# Designing an antibody Fv against a DUF6894 domain-containing protein from Methylobacterium

Target sequence: MAERYYFRLSSDGETIEDEVGVLAASIAQAEAEALVLIEEFRRAGDLPDAGEGWRMEIHDGAGTVLRTLQLS

Starting Fv, numbered sequentially along each chain: VH: DVQLVESGGGLVQPGGSRKLSCAASGFDFSTALMHWVRQAPEKGLEWVAYIMRLGNRQYYADTVKGRFTISRDNPKNTLFLQMTSLRSEDTAMYYCAREEYDYEHRASAIAVWGAGTTVTVSS VL: DIQLTQSPASLAVSLGQRVTISCRASESLLYDGINYLQWYQQKPGQPPKLLIYAASILASGVPARFSGSGSGTDFSLNIHPVEEDDIAMYFCQQDYKTPLTFGGGTKLEIK

Here is the predicted structure of the unmutated complex.
């Protein structure tokens, strides 16, 4: 039932990987957790300025992108 | 009801160590970002640390970095603050606090606070 | 680190009047349309209580006589009308970036 989902913050030429991920019961729950992770990256100073085209990708353990959230 | 109960405070000598605990109840602890915030006597509030829900990432104020360790035991609904190399300026009320995320406004805040436990560093 | 400067440090007002407390940040707290600024109330012997988050959103259970405004580096907490229950310290706090920081506080008294 629960699966581990991983997060990737991406833009042109740059990628920040979350190597730990989150255990979630569904892709919808994983999407909610991605919003929390975005806060963590922002606070750490790892998020780009608004409007630079960054996105949050949610992928499985094999690297398949399941969902993409646009930042902004 | 949501509750956070701190314990483990008390008197300690400079250079000593102490581990604070925070027992959480009334919510799913494993989904919460947790903080320690302190307040010295007659002083303002100082953020100390926070920890991600799985315990995989921790962030610290510069004043405690290298000396304090935040950790959590999700099966036991408990947050910890291990303090070492204690100094007189670490004397404070220590609050355990839970961050809440507002999905509608995409914003969060430290919203639930315990009553605190006092650590006094004195010779 | 982001410094938050509150003013005034203390004030005393009559019941029913308006209070405005200022918080100025050393750098902008605005990201993607959101201002990462909170207001807390702390009564003697109690933990802080969240009043306002994201500069202007009223926390659950907080009376409507509290409001927050401002953007970027300049923020205000308004209380109108002031009631006796409002005797407390008030702190602003930013979560724009780590380390999270608080303002120095403003003491409100009723004269």
């Amino acid at each position: 039932m629960a699966e581990r989902y991983y997060f990737r913050l991406s833009s042109d030429g740059e990628t920040i990987e979350d190597e730990v991920g989150v255990l979630a019961a569904s892709i919808a729950q994983a999407e909610a957790e991605a919003l929390v992770l975005i806060e963590e990256f922002r606070r750490a100073g790892d998020l780009p300025d608004a409007g630079e085209g960054w996105r949050m990708e949610i992928h499985d353990g094999a690297g398949t992108v399941l969902r993409t959230l646009q930042l902004s | 009801d949501v509750q956070l109960v701190e314990s483990g405070g008390g008197l300690v000598q400079p250079g000593g160590s102490r581990k604070l605990s925070c027992a959480a109840s009334g919510f799913d602890f494993s989904t919460a970002l947790m903080h320690w915030v302190r307040q010295a006597p007659e002083k303002g509030l100082e953020w100390v640390a926070y920890i991600m829900r799985l315990g995989n990432r921790q962030y610290y104020a510069d004043t405690v970095k290298g000396r304090f360790t935040i950790s959590r035991d999700n099966p036991k609904n408990t947050l910890f603050l291990q303090m070492t190399s204690l100094r007189s300026e670490d004397t404070a009320m220590y609050y355990c606090a839970r961050e809440e995320y507002d999905y509608e406004h995409r914003a969060s805040a430290i919203a639930v606070w315990g009553a605190g436990t006092t650590v006094t560093v004195s010779s | 680190d982001i410094q938050l400067t509150q003013s005034p440090a203390s004030l005393a007002v009559s019941l029913g009047q308006r209070v405005t407390i200022s918080c100025r940040a050393s750098e902008s707290l605005l990201y993607d349309g959101i201002n990462y600024l909170q207001w807390y109330q702390q009564k003697p012997g109690q933990p802080p209580k969240l009043l306002i988050y994201a500069a202007s959103i009223l926390a659950s259970g907080v009376p409507a006589r509290f409001s927050g405004s401002g953007s970027g580096t300049d923020f205000s907490l308004n209380i109108h009308p002031v009631e006796e229950d409002d005797i407390a310290m008030y702190f602003c706090q930013q979560d724009y970036k780590t380390p999270l920081t608080f303002g120095g506080g403003t003491k409100l008294e009723i004269k």

Every structure and outcome here is a computed prediction, with no binding measurement behind it.

## Light L100A

What happens when light Leu100 in CDR-L3 shrinks to alanine?

Predicted binding is essentially unchanged. The leucine only grazes target Arg43, and alanine makes no lasting contact. Heavy Tyr50 also stops resting against that arginine, at no evident cost. The starting sequence remains the working design.

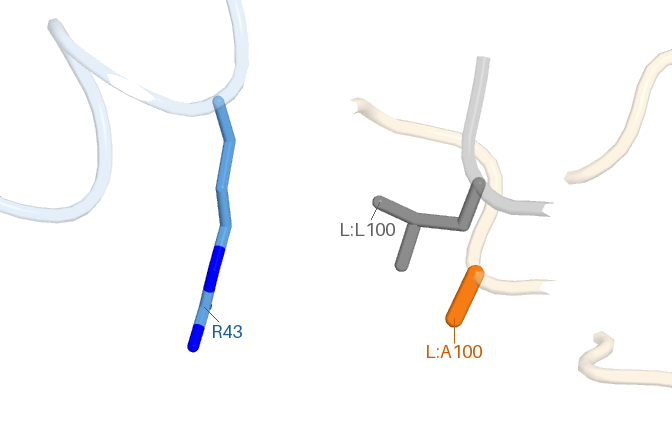
Light L100A beside target Arg43, with the old side chain gray, the new one orange and the target blue. Only one of the repeated predictions is pictured each time, with dashes for its possible hydrogen bonds; the discussion ignores those that don't recur across predictions.

## Heavy N56I

How does isoleucine compare with heavy Asn56 in CDR-H2?

Predicted binding is much stronger, and this mutant becomes the working design. Asn56 lies against target Val20, whereas Ile56 merely brushes target Ile16 and Phe41 as the antibody settles into a different position.

Heavy Tyr50 gains a hydrogen bond to target Arg43, heavy Met52 meets target Phe41, and heavy Arg53 forms a salt bridge with target Asp18. Some contacts go, including the bond from heavy Ser108 to target Arg43. The benefit probably comes from this rearrangement, since the isoleucine itself touches so little.

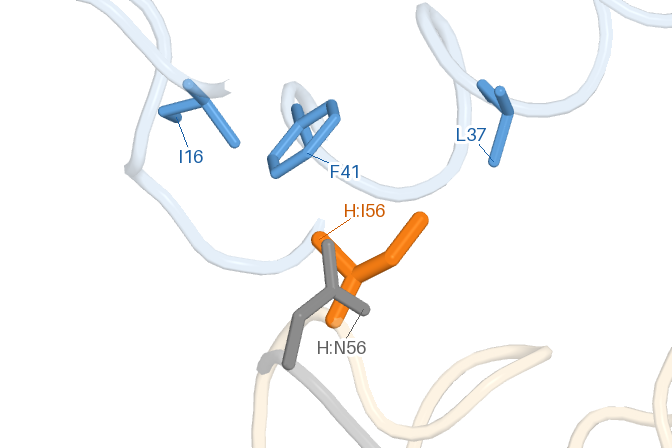
Heavy N56I with target Ile16, Leu37 and Phe41, the old binder overlaid on the new pose.

## Heavy E99W

What does tryptophan do in place of heavy Glu99 in CDR-H3?

The mutant is predicted to bind far worse and is dropped. Glu99 forms a salt bridge with target Arg43, though it also sits near the like-charged target Glu40. With tryptophan, no reliable binding arrangement emerges. Losing the arginine's partner and adding a bulky ring likely outweigh any relief from repulsion.

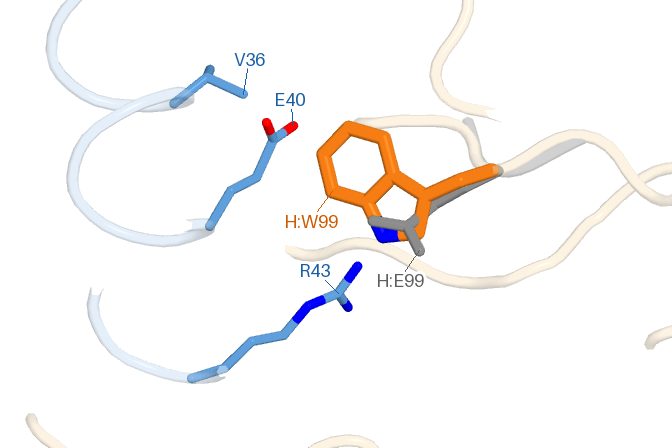
Heavy E99W overlaid on the earlier pose, with target Val36, Glu40 and Arg43.

## Light K97L

Does it matter whether light position 97 in CDR-L3 holds lysine or leucine?

Predicted binding stays about level. Lys97 hardly reaches target Arg43, while leucine rests against it, and heavy Ile56 picks up contact with target Asp18. These additions appear to count for little, and the working design keeps its lysine.

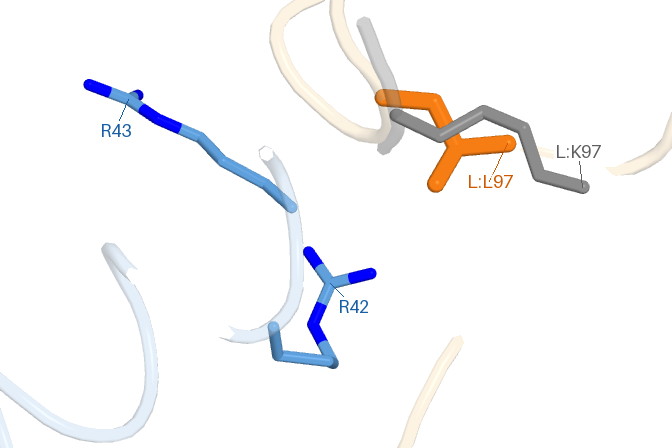
Light K97L next to target Arg42 and Arg43.

## Light Y31V

What follows when valine replaces light Tyr31 in CDR-L1?

There is no appreciable change in predicted binding, and the swap is not kept. The tyrosine leans on target Arg42, a contact the shorter valine gives up. Light Tyr36 loses its hydrogen bond to target Glu39, while heavy Tyr50 gains one to the backbone of target Glu40. The ring at light 31 seems dispensable.

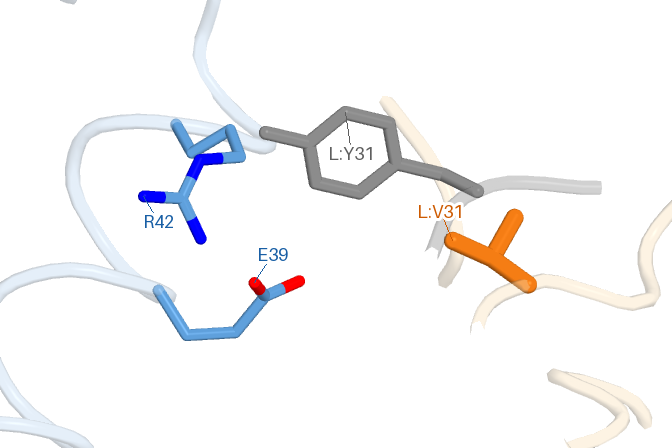
Light Y31V with target Glu39 and Arg42.

## Heavy R57G and R106P

How does the design respond to glycine at heavy 57 in CDR-H2 and proline at heavy 106 in CDR-H3?

The mutant performs about the same in silico, so the working design stands. Arg57 forms salt bridges with target Glu14 and Asp46 and touches target Ile16, all of which glycine forfeits. Position 106 has no consistent contact with either side chain. The contacts do not explain why this loss is tolerated.

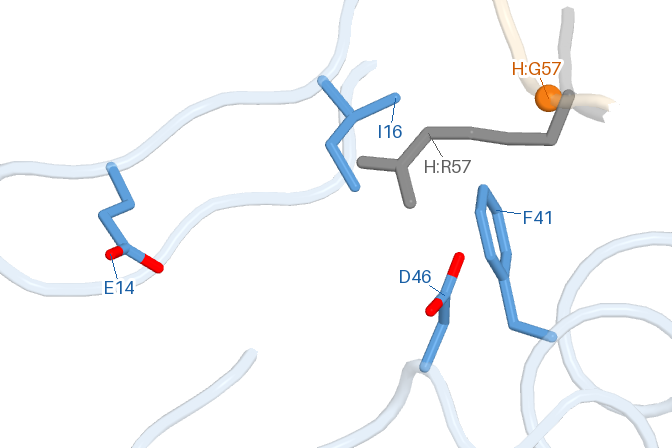
Heavy R57G with target Glu14, Ile16, Phe41 and Asp46.

## Heavy Y103L

What is the effect of trading heavy Tyr103 in CDR-H3 for leucine?

Predicted binding is weaker, and the tyrosine stays. It both lies against target Glu33 and hydrogen-bonds to it, whereas leucine has no hydroxyl and touches target Ala32 instead. Heavy Met52 gains contact with target Leu37, but light Tyr96 loses contact with target Arg42. This helical site seems to prefer a ring with a polar tip.

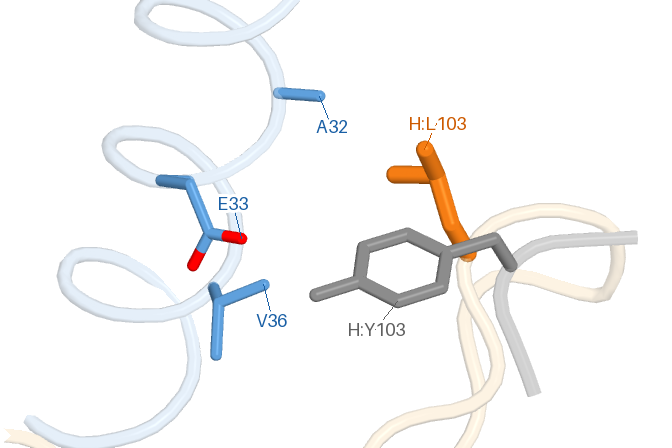
Heavy Y103L with target Ala32, Glu33 and Val36.

## Heavy L33K and M52H

What comes of pairing lysine at heavy 33 in CDR-H1 with histidine at heavy 52 in CDR-H2?

Predicted binding is sharply reduced, and neither swap is retained. Leu33 rests against target Glu40. Lysine adds a salt bridge there, but brings positive charge close to target Arg43. Met52 covers target Glu40 and Phe41, while histidine only skims the glutamate.

The antibody moves, and heavy Tyr50 loses its hydrogen bond to target Arg43. Repulsion and lost nonpolar contact are both plausible causes, but the swaps cannot be judged separately.

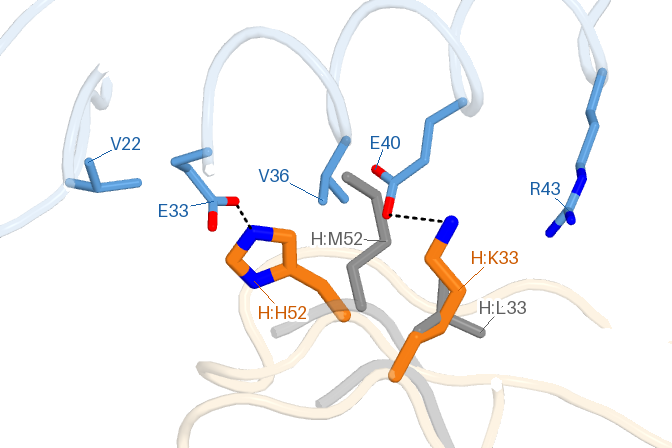
Heavy L33K and M52H with target Val22, Glu33, Val36, Glu40 and Arg43, the old binder overlaid on the new pose.

## Heavy Y103T and light Y36W

How does the antibody fare with threonine at heavy 103 and tryptophan at light 36 in CDR-L1?

It underperforms badly in silico, and the pair is discarded. Heavy Tyr103 and light Tyr36 each lie against a target glutamate and hydrogen-bond to it, Glu33 and Glu39 respectively. The mutant cannot be placed on the target with confidence. Threonine may be too short and tryptophan the wrong shape, though either could account for the result.

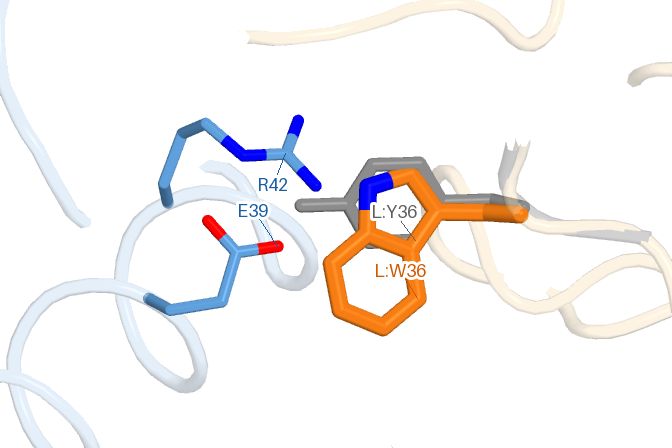
Light Y36W overlaid on the earlier pose, with target Glu39 and Arg42.

## Heavy L33R and Y50F

What do arginine at heavy 33 and phenylalanine at heavy 50 in CDR-H2 do together?

The mutant is predicted to bind worse and is set aside. Arg33 keeps the leucine's contact with target Glu40 and adds a salt bridge. Tyr50 lies along target Arg43 and hydrogen-bonds to it, but phenylalanine lacks the hydroxyl and only brushes target Glu40 and Arg43. The looser hold on the arginine may be responsible, although the added charge could also contribute.

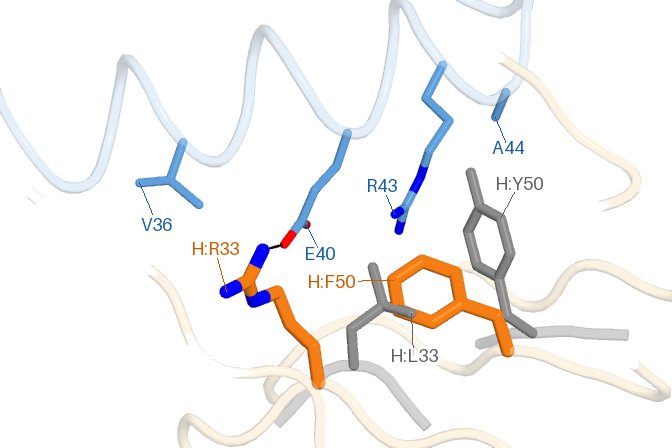
Heavy L33R and Y50F with target Val36, Glu40, Arg43 and Ala44.

## Heavy R53F and L54Y

What changes with phenylalanine at heavy 53 and tyrosine at heavy 54, both in CDR-H2?

Predicted binding is much weaker, so the working design keeps both original residues. Arg53 lies against target Phe7 and Leu37 and forms a salt bridge with target Asp18, while Leu54 touches target Asp18 and Val20.

In the repositioned mutant, heavy Phe53 meets target Glu33 and Val36, and heavy Tyr54 meets target Val22. Heavy Met52 leaves target Phe41, and heavy Tyr59 leaves target Asp46. Together, the rings appear to displace the loop from its seat.

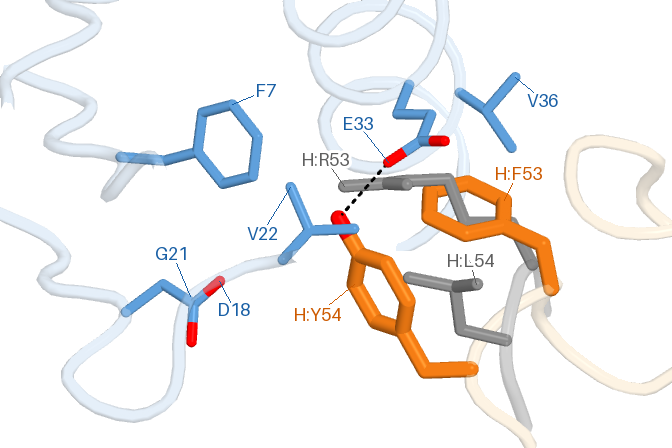
Heavy R53F and L54Y with target Phe7, Asp18, Gly21, Val22, Glu33 and Val36, the old binder overlaid on the new pose.

## Heavy Y59I and Y101V

What results from isoleucine at heavy 59 in CDR-H2 and valine at heavy 101 in CDR-H3?

Predicted binding is greatly reduced, and the swaps go no further. Tyr59 rests against target Ala44 and Asp46 and hydrogen-bonds to the latter, while Tyr101 covers target Val36. The mutant yields no dependable pose. These shorter, branched side chains probably lack the reach, and isoleucine cannot supply the hydrogen bond, but their separate effects are unknown.

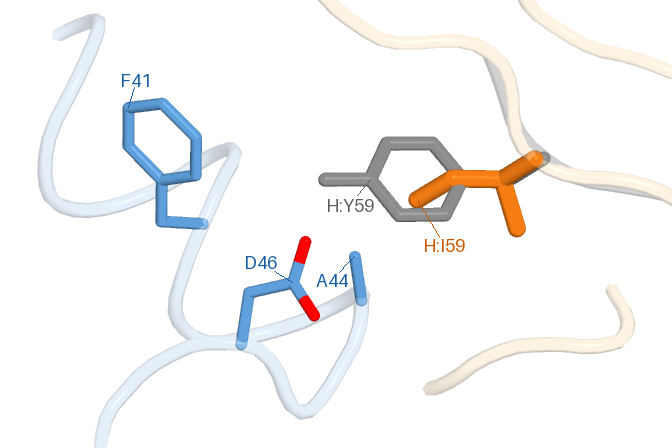
Heavy Y59I overlaid on the earlier pose, with target Phe41, Ala44 and Asp46.

## Heavy Y50W and light T98R

How does tryptophan at heavy 50 combine with arginine at light 98 in CDR-L3?

The mutant falls far below the working design in silico and is not adopted. Heavy Tyr50 hydrogen-bonds to target Arg43, while light Thr98 bonds to it backbone to backbone and touches target Ala44. After the swaps, the prediction finds no convincing fit. Crowding, or a positive charge beside the target's arginine, could be the reason.

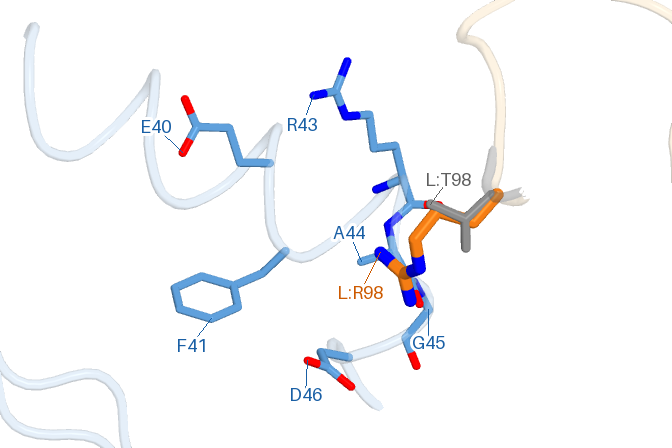
Light T98R overlaid on the earlier pose, with target Glu40, Phe41, Arg43, Ala44, Gly45 and Asp46.

## Heavy G55F and light Y31R

What happens with phenylalanine at heavy 55 in CDR-H2 and arginine at light 31?

Predicted binding is improved, and this becomes the working design. Gly55 makes no lasting contact, but phenylalanine nestles among target Phe7, Ile16, Glu17, Asp18, Leu37, Phe41 and Met56. This largely hydrophobic site between strands and helix suits an aromatic ring.

Light Arg31 keeps the tyrosine's contact with target Arg42, despite their like charges, and adds a salt bridge to target Glu39. Heavy Arg53 trades its bridge to target Asp18 for one to target Glu40. The ring's contacts are suggestive, but neither swap is tested alone.

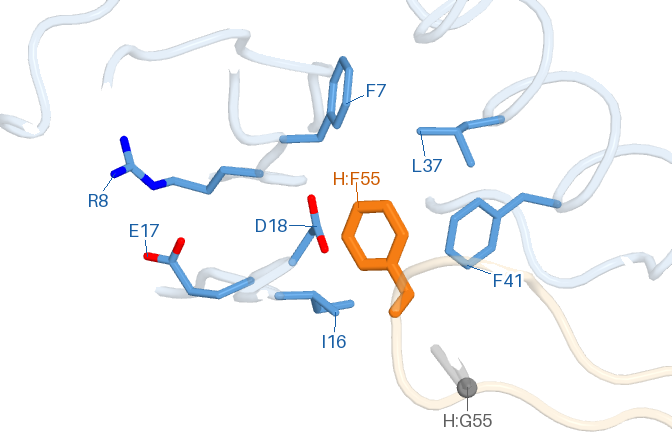
Heavy G55F with target Phe7, Arg8, Ile16, Glu17, Asp18, Leu37 and Phe41, the old binder overlaid on the new pose.

## Heavy I56D and light K97L

What does aspartate at heavy 56 do alongside leucine at light 97?

The mutant outperforms the working design in silico and replaces it. Neither isoleucine nor aspartate at heavy 56 now holds a contact with the target. Light Lys97 grazes target Arg43, and leucine grazes target Arg42 and Arg43.

The contacts leave the gain unexplained. Light K97L alone changes little in the earlier design, which hints at a role for the aspartate or the combination.

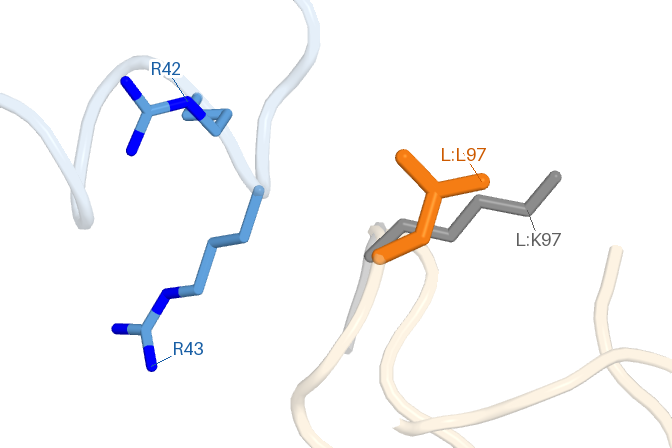
Light K97L beside target Arg42 and Arg43.

## The resulting design

The best design overall carries heavy G55F and N56D with light Y31R and K97L. It is predicted to bind far better than the start, with a confidently modelled interface.

Final sequence: VH: DVQLVESGGGLVQPGGSRKLSCAASGFDFSTALMHWVRQAPEKGLEWVAYIMRLFDRQYYADTVKGRFTISRDNPKNTLFLQMTSLRSEDTAMYYCAREEYDYEHRASAIAVWGAGTTVTVSS VL: DIQLTQSPASLAVSLGQRVTISCRASESLLRDGINYLQWYQQKPGQPPKLLIYAASILASGVPARFSGSGSGTDFSLNIHPVEEDDIAMYFCQQDYLTPLTFGGGTKLEIK

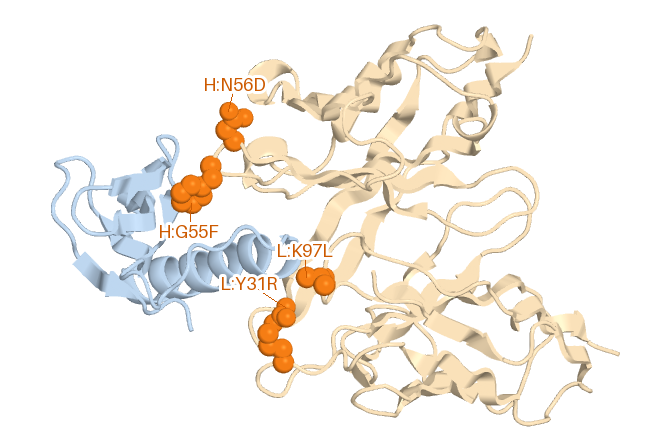
The whole final complex, with the target pale blue, the binder pale orange and side chains that differ from the start as orange spheres.

## What this target wants from a binder

The predictions favor surrounding target Arg43 with acids at heavy 99 and light 95, a tyrosine at heavy 50 and the backbone of light Thr98. They also favor phenylalanine at heavy 55, flanked by heavy Met52, Arg53 and Leu54, at the hydrophobic site around target Phe7 and Phe41.

Tyrosines at heavy 103, light 36 and heavy 59 suit target Glu33, Glu39 and Asp46 respectively, while heavy Tyr101 covers target Val36. Light 31 accepts valine or arginine, and heavy 57 and light 100 tolerate small side chains. Heavy 56 matters with little direct contact and need not be hydrophobic.

The predictions disfavor tryptophan at heavy 99 and leucine at heavy 103. On the less certain evidence of paired swaps, they also argue against positive charge at heavy 33, rings at both heavy 53 and 54, added bulk around target Arg43, and replacing the other hydrogen-bonding tyrosines.